# Mutations in a minibinder against HypA

The target is the hydrogenase maturation factor HypA from Bacillota.

Target sequence: MHELSLMQGVVNLLRKSASENNVKRITKVLLVVGEMTMAVPDALQFAFESFKEEELFRDAVLEIRMEPVRGECRDCHRSFDIKDFVFLCPFCSGPNVKVASGRDLYIDYYEGD

Starting binder: RRFKFIRRMHLGRQDKGLIKRRIKRRMRRAVRRKFGDNEDSEELIELLEEELDEIFKEWDKDDGEIIVEIELEEDDD

In silico complex, binder last:
Amino acid sequence: MHELSLMQGVVNLLRKSASENNVKRITKVLLVVGEMTMAVPDALQFAFESFKEEELFRDAVLEIRMEPVRGECRDCHRSFDIKDFVFLCPFCSGPNVKVASGRDLYIDYYEGD
Amino acid sequence: RRFKFIRRMHLGRQDKGLIKRRIKRRMRRAVRRKFGDNEDSEELIELLEEELDEIFKEWDKDDGEIIVEIELEEDDD
């Protein structure tokens, strides 16, 4: 499952960070999920539940924030929402557009003791 | 205590090929719906697919770099 593979990566980074900072129990994780990952929030939540048998995550709450795809035109420098991954500038009608946000999946922060 | 990641981290994905194909398919359908199923739409689709391929290259580069910095926030009474 795509979301389980992503969550394994998230959990691995949390384990590493928690170990380095002597954190024994994580209580909250804020995960930012770009729409280009095509990850489904409910599936990510389900995947996270499978790791809660581990003491580090037993009491953890996963919060997910979806990040929409936004583009920035390289010609006019305006920013806009990208619908259906059609990377055209609505002002210039050209394809010279970079991804400004919504491409990545990342941990914003976690809380723990 | 709150621990922040200062830089975006790259989380490996097991099958980016499937995701890339789904992204292209959604884009093609949207272009054909808006501009019709004709030679002009097919030329636009080809151009947009090339742009998506460039975006995917940057996405693939980011898969190999994970930069994690942790910031402690004091929130205790």

All structures and outcomes here are computed predictions, not laboratory measurements.

## 1. R13L and E51D

How would you rate R13L plus E51D as a change to binding?

Prediction: Neutral, most likely. In the binder's first helix, L13 reaches target L6, whereas arginine has no steady partner. In the second helix, the shorter D51 loses a hydrogen bond to the backbone of target V97 and only grazes target P95. Gain and loss may cancel. The starting design remains the baseline.

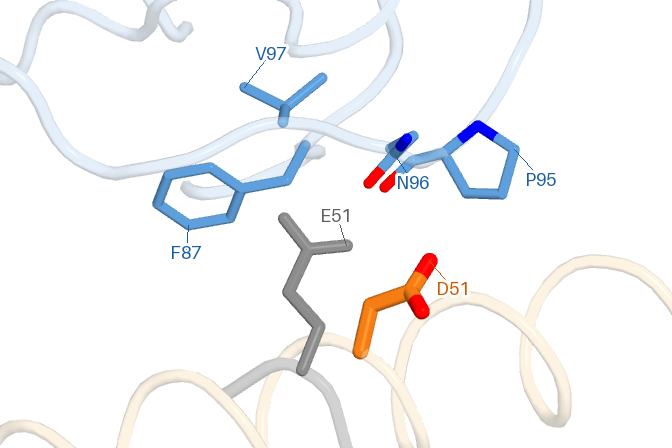
Binder E51D with target F87, P95, N96 and V97, showing the old side chain in gray, the new in orange and target residues in blue. The close-ups each come from a single predicted structure, whose polar contacts are dashed; the text follows the consensus of the predictions, so the two can differ.

## 2. I23V

Might the I23V mutant be expected to bind more poorly?

Prediction: No; binding should be similar. Valine is one carbon smaller, yet it rests against the same target M36, M38 and F85. This first-helix site appears to accept either branched hydrophobic residue. The baseline keeps I23.

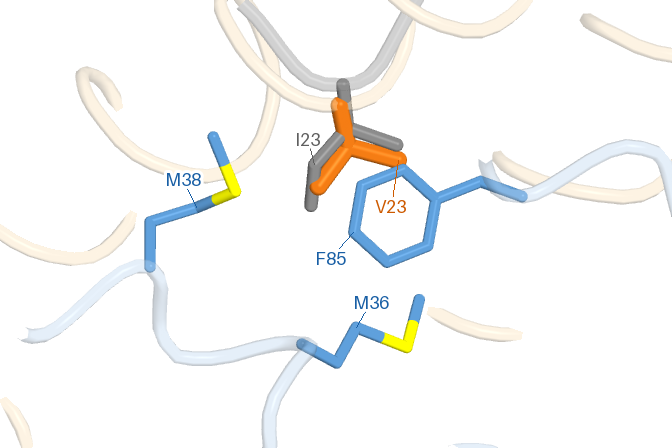
Binder I23V with target M36, M38 and F85.

## 3. L18V

Does the L18V mutant bind more tightly or more loosely than the baseline?

Prediction: More tightly, as modelled. Leucine at this first-helix position has no steady contact, while valine meets target H2. Nearby, binder D15 engages target S5 and L6, and binder I19 moves from target M38 to T37. The compact side chain may help this whole stretch settle against the target's N-terminal helix. L18V joins the baseline.

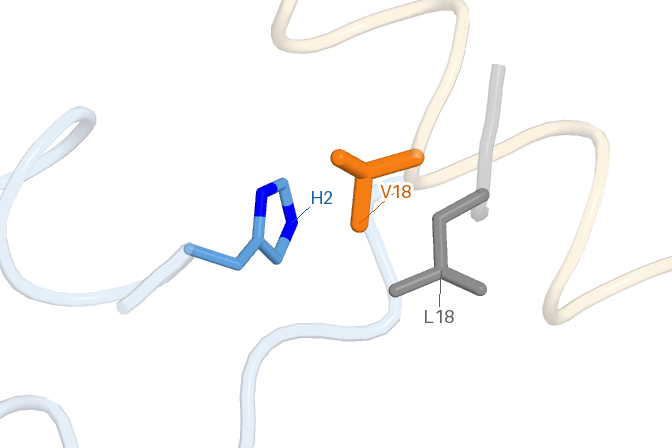
Binder L18V with target H2.

## 4. R8H

How would you rate the effect of R8H on binding?

Prediction: Harmful, most likely. Binder R8, in the loop after the first strand, lies against target Y106 and forms a salt bridge with target D104. Histidine, shorter and mostly uncharged, keeps only the Y106 contact. Binder H10 gains a hydrogen bond to target D104, apparently too little to compensate. R8 stays.

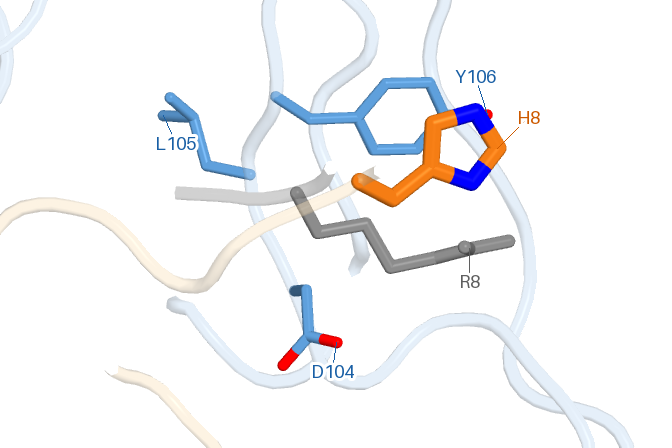
Binder R8H with target D104, L105 and Y106.

## 5. K4R

Might K4R be expected to weaken binding?

Prediction: No; binding should be about the same. On the binder's first strand, lysine only brushes target D108 and Y109, while arginine forms a salt bridge with D108. Competition from water may leave that pairing worth little. The baseline is unchanged.

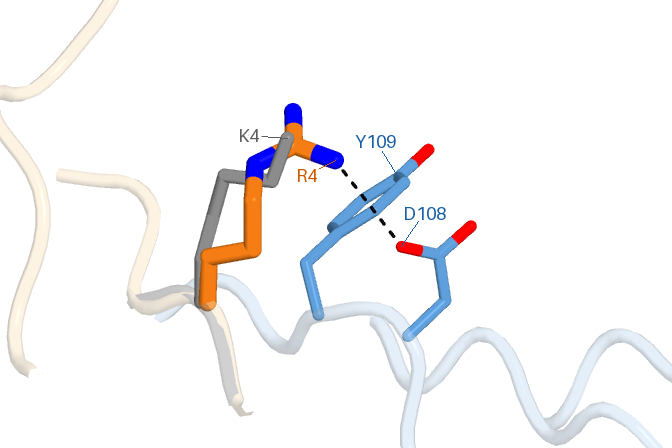
Binder K4R with target D108 and Y109.

## 6. F5I and R7L

Does the mutant with F5I and R7L hold the target more tightly or more loosely?

Prediction: Far more loosely, as computed. In the baseline, binder F5 sits against target S17, I107 and Y110, and binder R7 grazes target Y106. In the mutant, L7 occupies the phenylalanine's site, while the backbone of position 5 pairs with target Y110 instead of D108. The strand seems to slip by two residues, a plausible cause of the large loss. Neither mutation is kept.

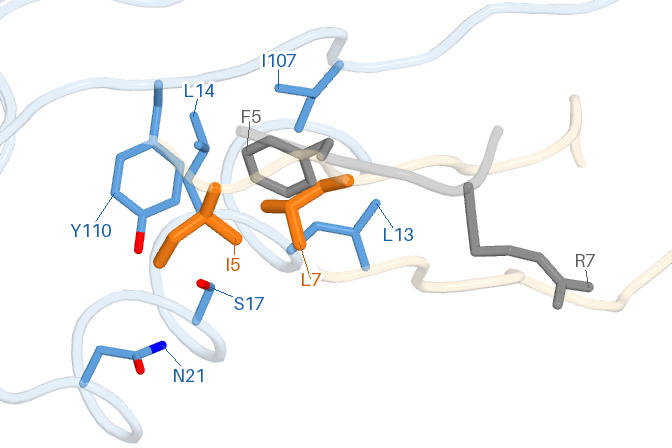
Binder F5I and R7L with target L13, L14, S17, N21, I107 and Y110, the old binder laid onto the new pose.

## 7. R2K and M9Y

How would you rate R2K together with M9Y?

Prediction: Probably harmful to binding. On the binder's strand, K2 loses arginine's salt bridge to target E111 and hydrogen bond to target Y109. In the loop, binder M9 fits among target G9, V10, L13 and L105 and pairs with the L105 backbone; the bulkier, stiffer tyrosine retains only L13. Either mutation could be responsible, and both are dropped.

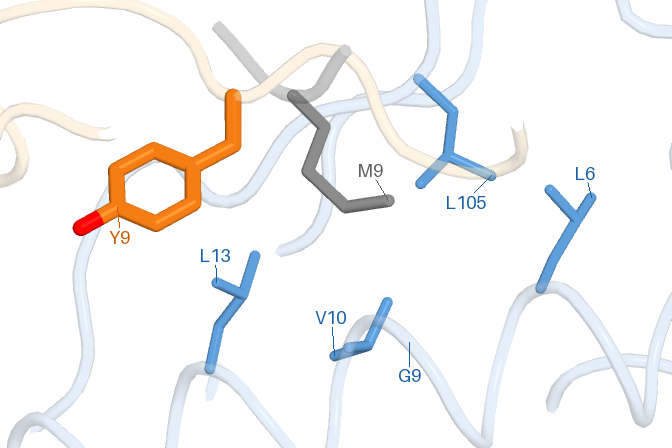
Binder M9Y with target L6, G9, V10, L13 and L105.

## 8. M9T and L72V

Might the mutant with M9T and L72V bind more poorly?

Prediction: Yes, poorer binding is expected. Short, polar T9 gives up methionine's hydrophobic patch and backbone bond and lies against target D104, which loses its salt bridge to binder R8. Binder V72, in a loop near the C-terminus, adds only a glancing contact with target N21. Position 9 is the likelier cause, though it is not tested alone. The baseline stands.

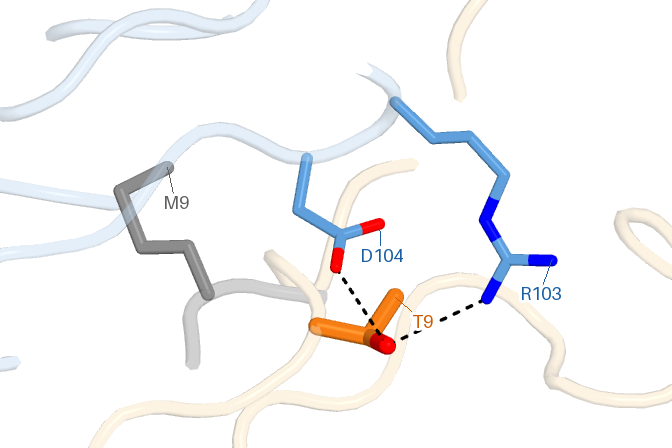
Binder M9T with target R103 and D104, the old binder laid onto the new pose.

## 9. R7L

Does R7L alone make binding tighter or looser?

Prediction: Looser binding is expected. Binder residue 7 exchanges a light touch on target Y106 for packing against target L13, which looks chemically reasonable. However, binder R2 loses its hydrogen bond to target Y109, and binder D15 and V18 leave target L6 and H2. Those distant losses may outweigh the local gain. R7 stays.

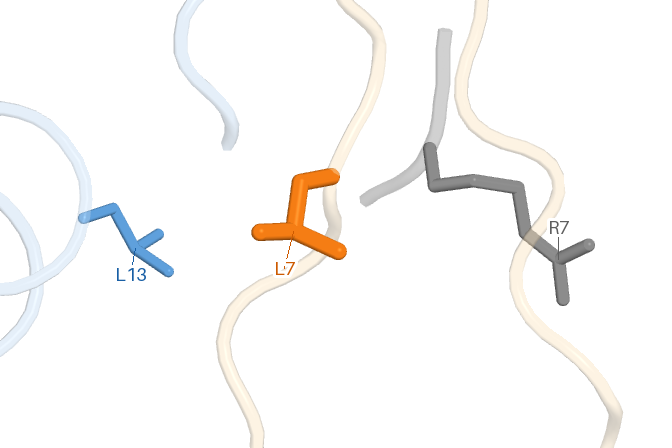
Binder R7L with target L13.

## 10. L47I and E58W

How would you rate L47I plus E58W, both in the binder's second helix?

Prediction: Harmful to binding, most likely. Binder residue 47 touches target P95 either way. Binder W58 trades glutamate's salt bridge with target R74 for packing against target R103. The lost charge pair may matter, although the two mutations are not separated here. Neither is retained.

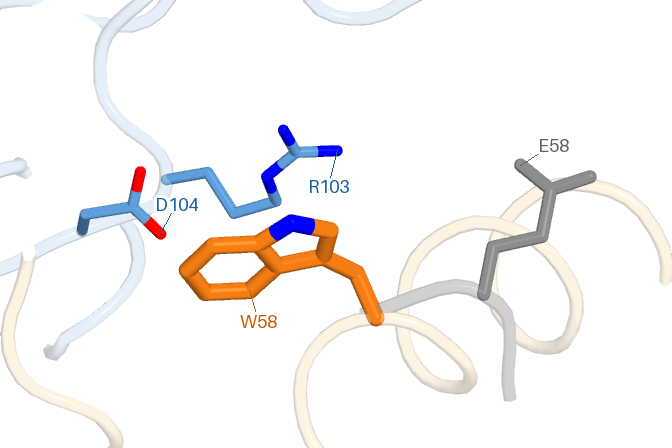
Binder E58W with target R103 and D104, the old binder laid onto the new pose.

## 11. D15E

Might the D15E mutant be expected to bind less well?

Prediction: Yes, it should bind less well. Glutamate preserves the charge and the hydrogen bond to target S5, but no longer rests on target L6. Binder V18 also loses target H2, suggesting that an extra methylene disturbs the fit between the helices. D15 stays.

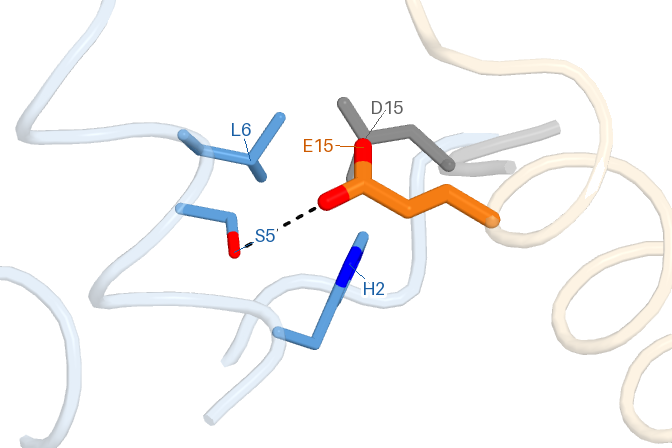
Binder D15E with target H2, S5 and L6.

## 12. R22L

Would you expect tighter or looser binding from R22L?

Prediction: Looser than the baseline, as modelled. From the first helix, binder R22 spans target H2 and M38, whereas leucine reaches only M38. Binder D15 and V18 lose their packing too. Arginine's length or charge may help hold this region together, and the baseline keeps it.

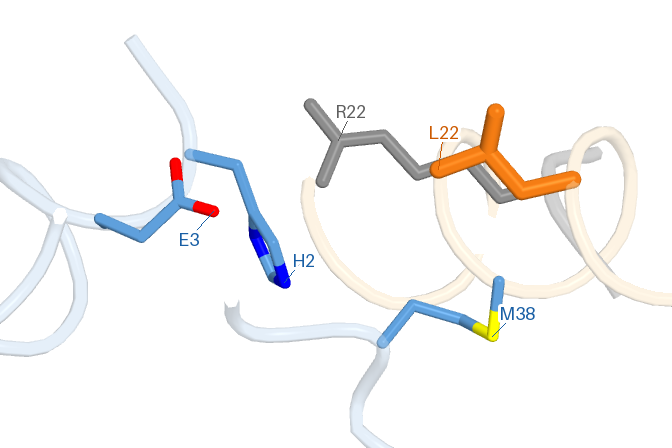
Binder R22L with target H2, E3 and M38.

## 13. V68A and I70A

How would you rate V68A combined with I70A?

Prediction: Likely harmful to binding. Binder loop residue 68 has no steady target contact in either form. Residue 70, on the binder's second strand, skims target S17 before, and target S17, N21 and Y110 after. These contacts do not explain the decline. Both mutations are set aside.

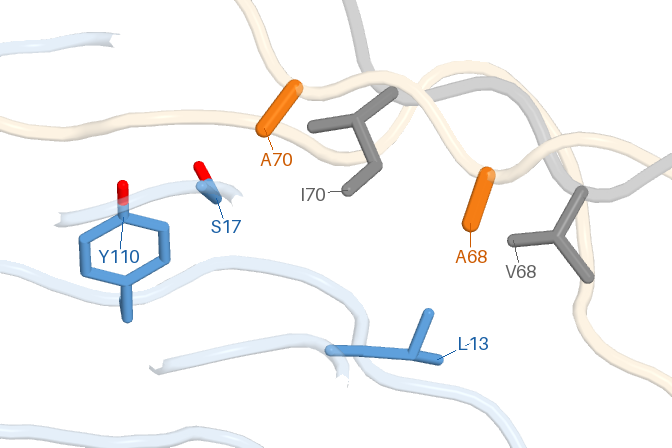
Binder I70A and V68A with target L13, S17 and Y110.

## 14. E51K and W59L

Might E51K with W59L be expected to weaken binding?

Prediction: Yes, weaker binding is expected. Binder K51 still hydrogen-bonds to the backbone of target V97 but leaves target P95. Further along the second helix, binder L59 keeps target R103 but loses target M36, which the broad tryptophan ring also covers. Reduced packing at either site could contribute, as could the charge reversal. The baseline stands.

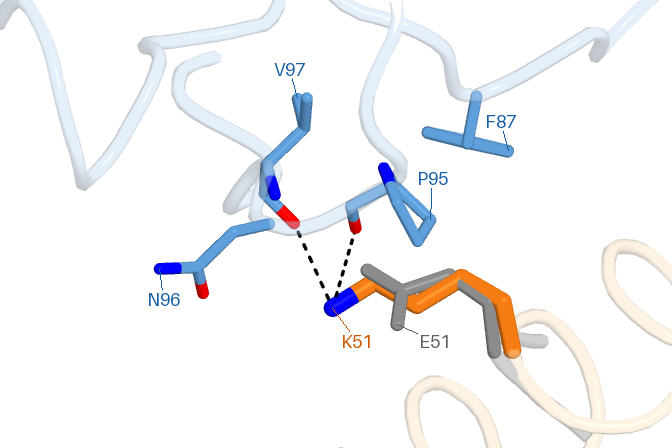
Binder E51K with target F87, P95, N96 and V97.

## 15. I19A and L52I

Does the mutant with I19A and L52I bind more tightly or more loosely?

Prediction: It should bind more tightly than the baseline. Binder residue 19 shifts from target H2 and T37 to target T37 and M38, while binder residue 52 stays on target F87. Binder L11 now meets target L6 and T37, and binder L48 meets target F87. Alanine may make room for the loop to approach, but neither mutation can be credited alone. Both join the baseline.

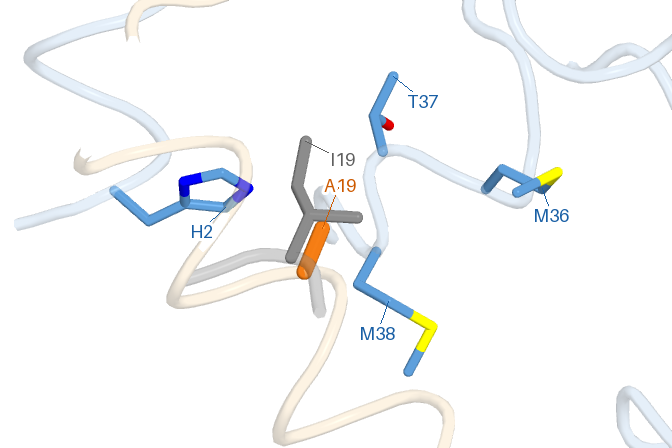
Binder I19A with target H2, M36, T37 and M38.

## 16. E58Y

How would you rate E58Y as a change to binding?

Prediction: Harmful, most likely. Tyrosine loses the salt bridge to target R74 and finds no steady partner. Together with the mutant containing E58W, this suggests that negative charge suits the site better than an aromatic ring. E58 stays.

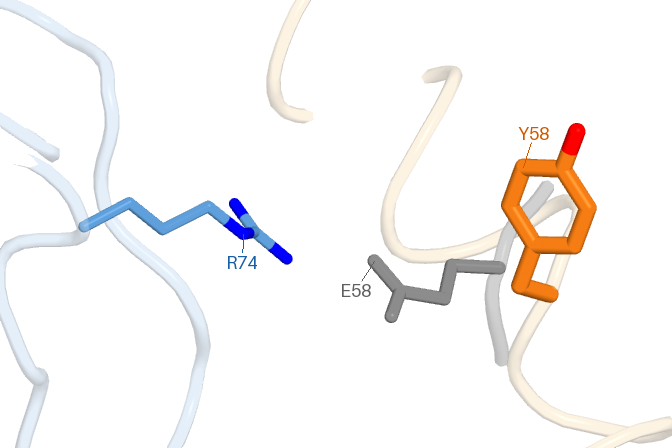
Binder E58Y with target R74.

## What HypA wants from a binder

The best design carries L18V, I19A and L52I. It is predicted to bind far better than the start, with a confidently modelled interface.

Final binder: RRFKFIRRMHLGRQDKGVAKRRIKRRMRRAVRRKFGDNEDSEELIELLEEEIDEIFKEWDKDDGEIIVEIELEEDDD

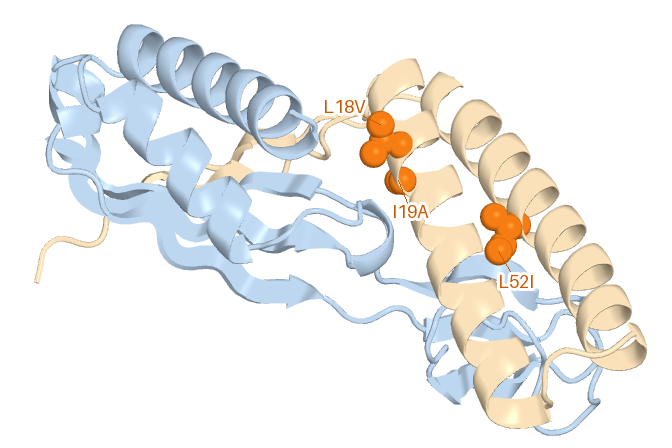
The final complex, with the target in pale blue, the binder in pale orange and the mutated side chains as orange spheres.

The predictions favor a binder strand paired with target D108 to G112, with R2 reaching target E111 and aromatic F3 and F5 against target Y110. In the following binder loop, they favor positive R8 beside target D104 and flexible, hydrophobic M9 among target V10, L13 and L105.

In the binder's first helix, they favor short D15, compact V18 and A19, and long R22, facing the target's N-terminal helix, T37 and M38. Hydrophobic binder residues 23, 27, 48, 52, 55 and 59 cover target M36 and F85 to L88, while acidic binder E58 and D62 pair with target R74 and R103.

The predictions disfavor R7L, especially with F5I, along with lengthening binder D15, shortening R8 or R22, and placing an aromatic residue at 58. Replacing binder M9 or W59, or trimming V68 and I70, also looks risky, though that evidence comes only from paired mutations.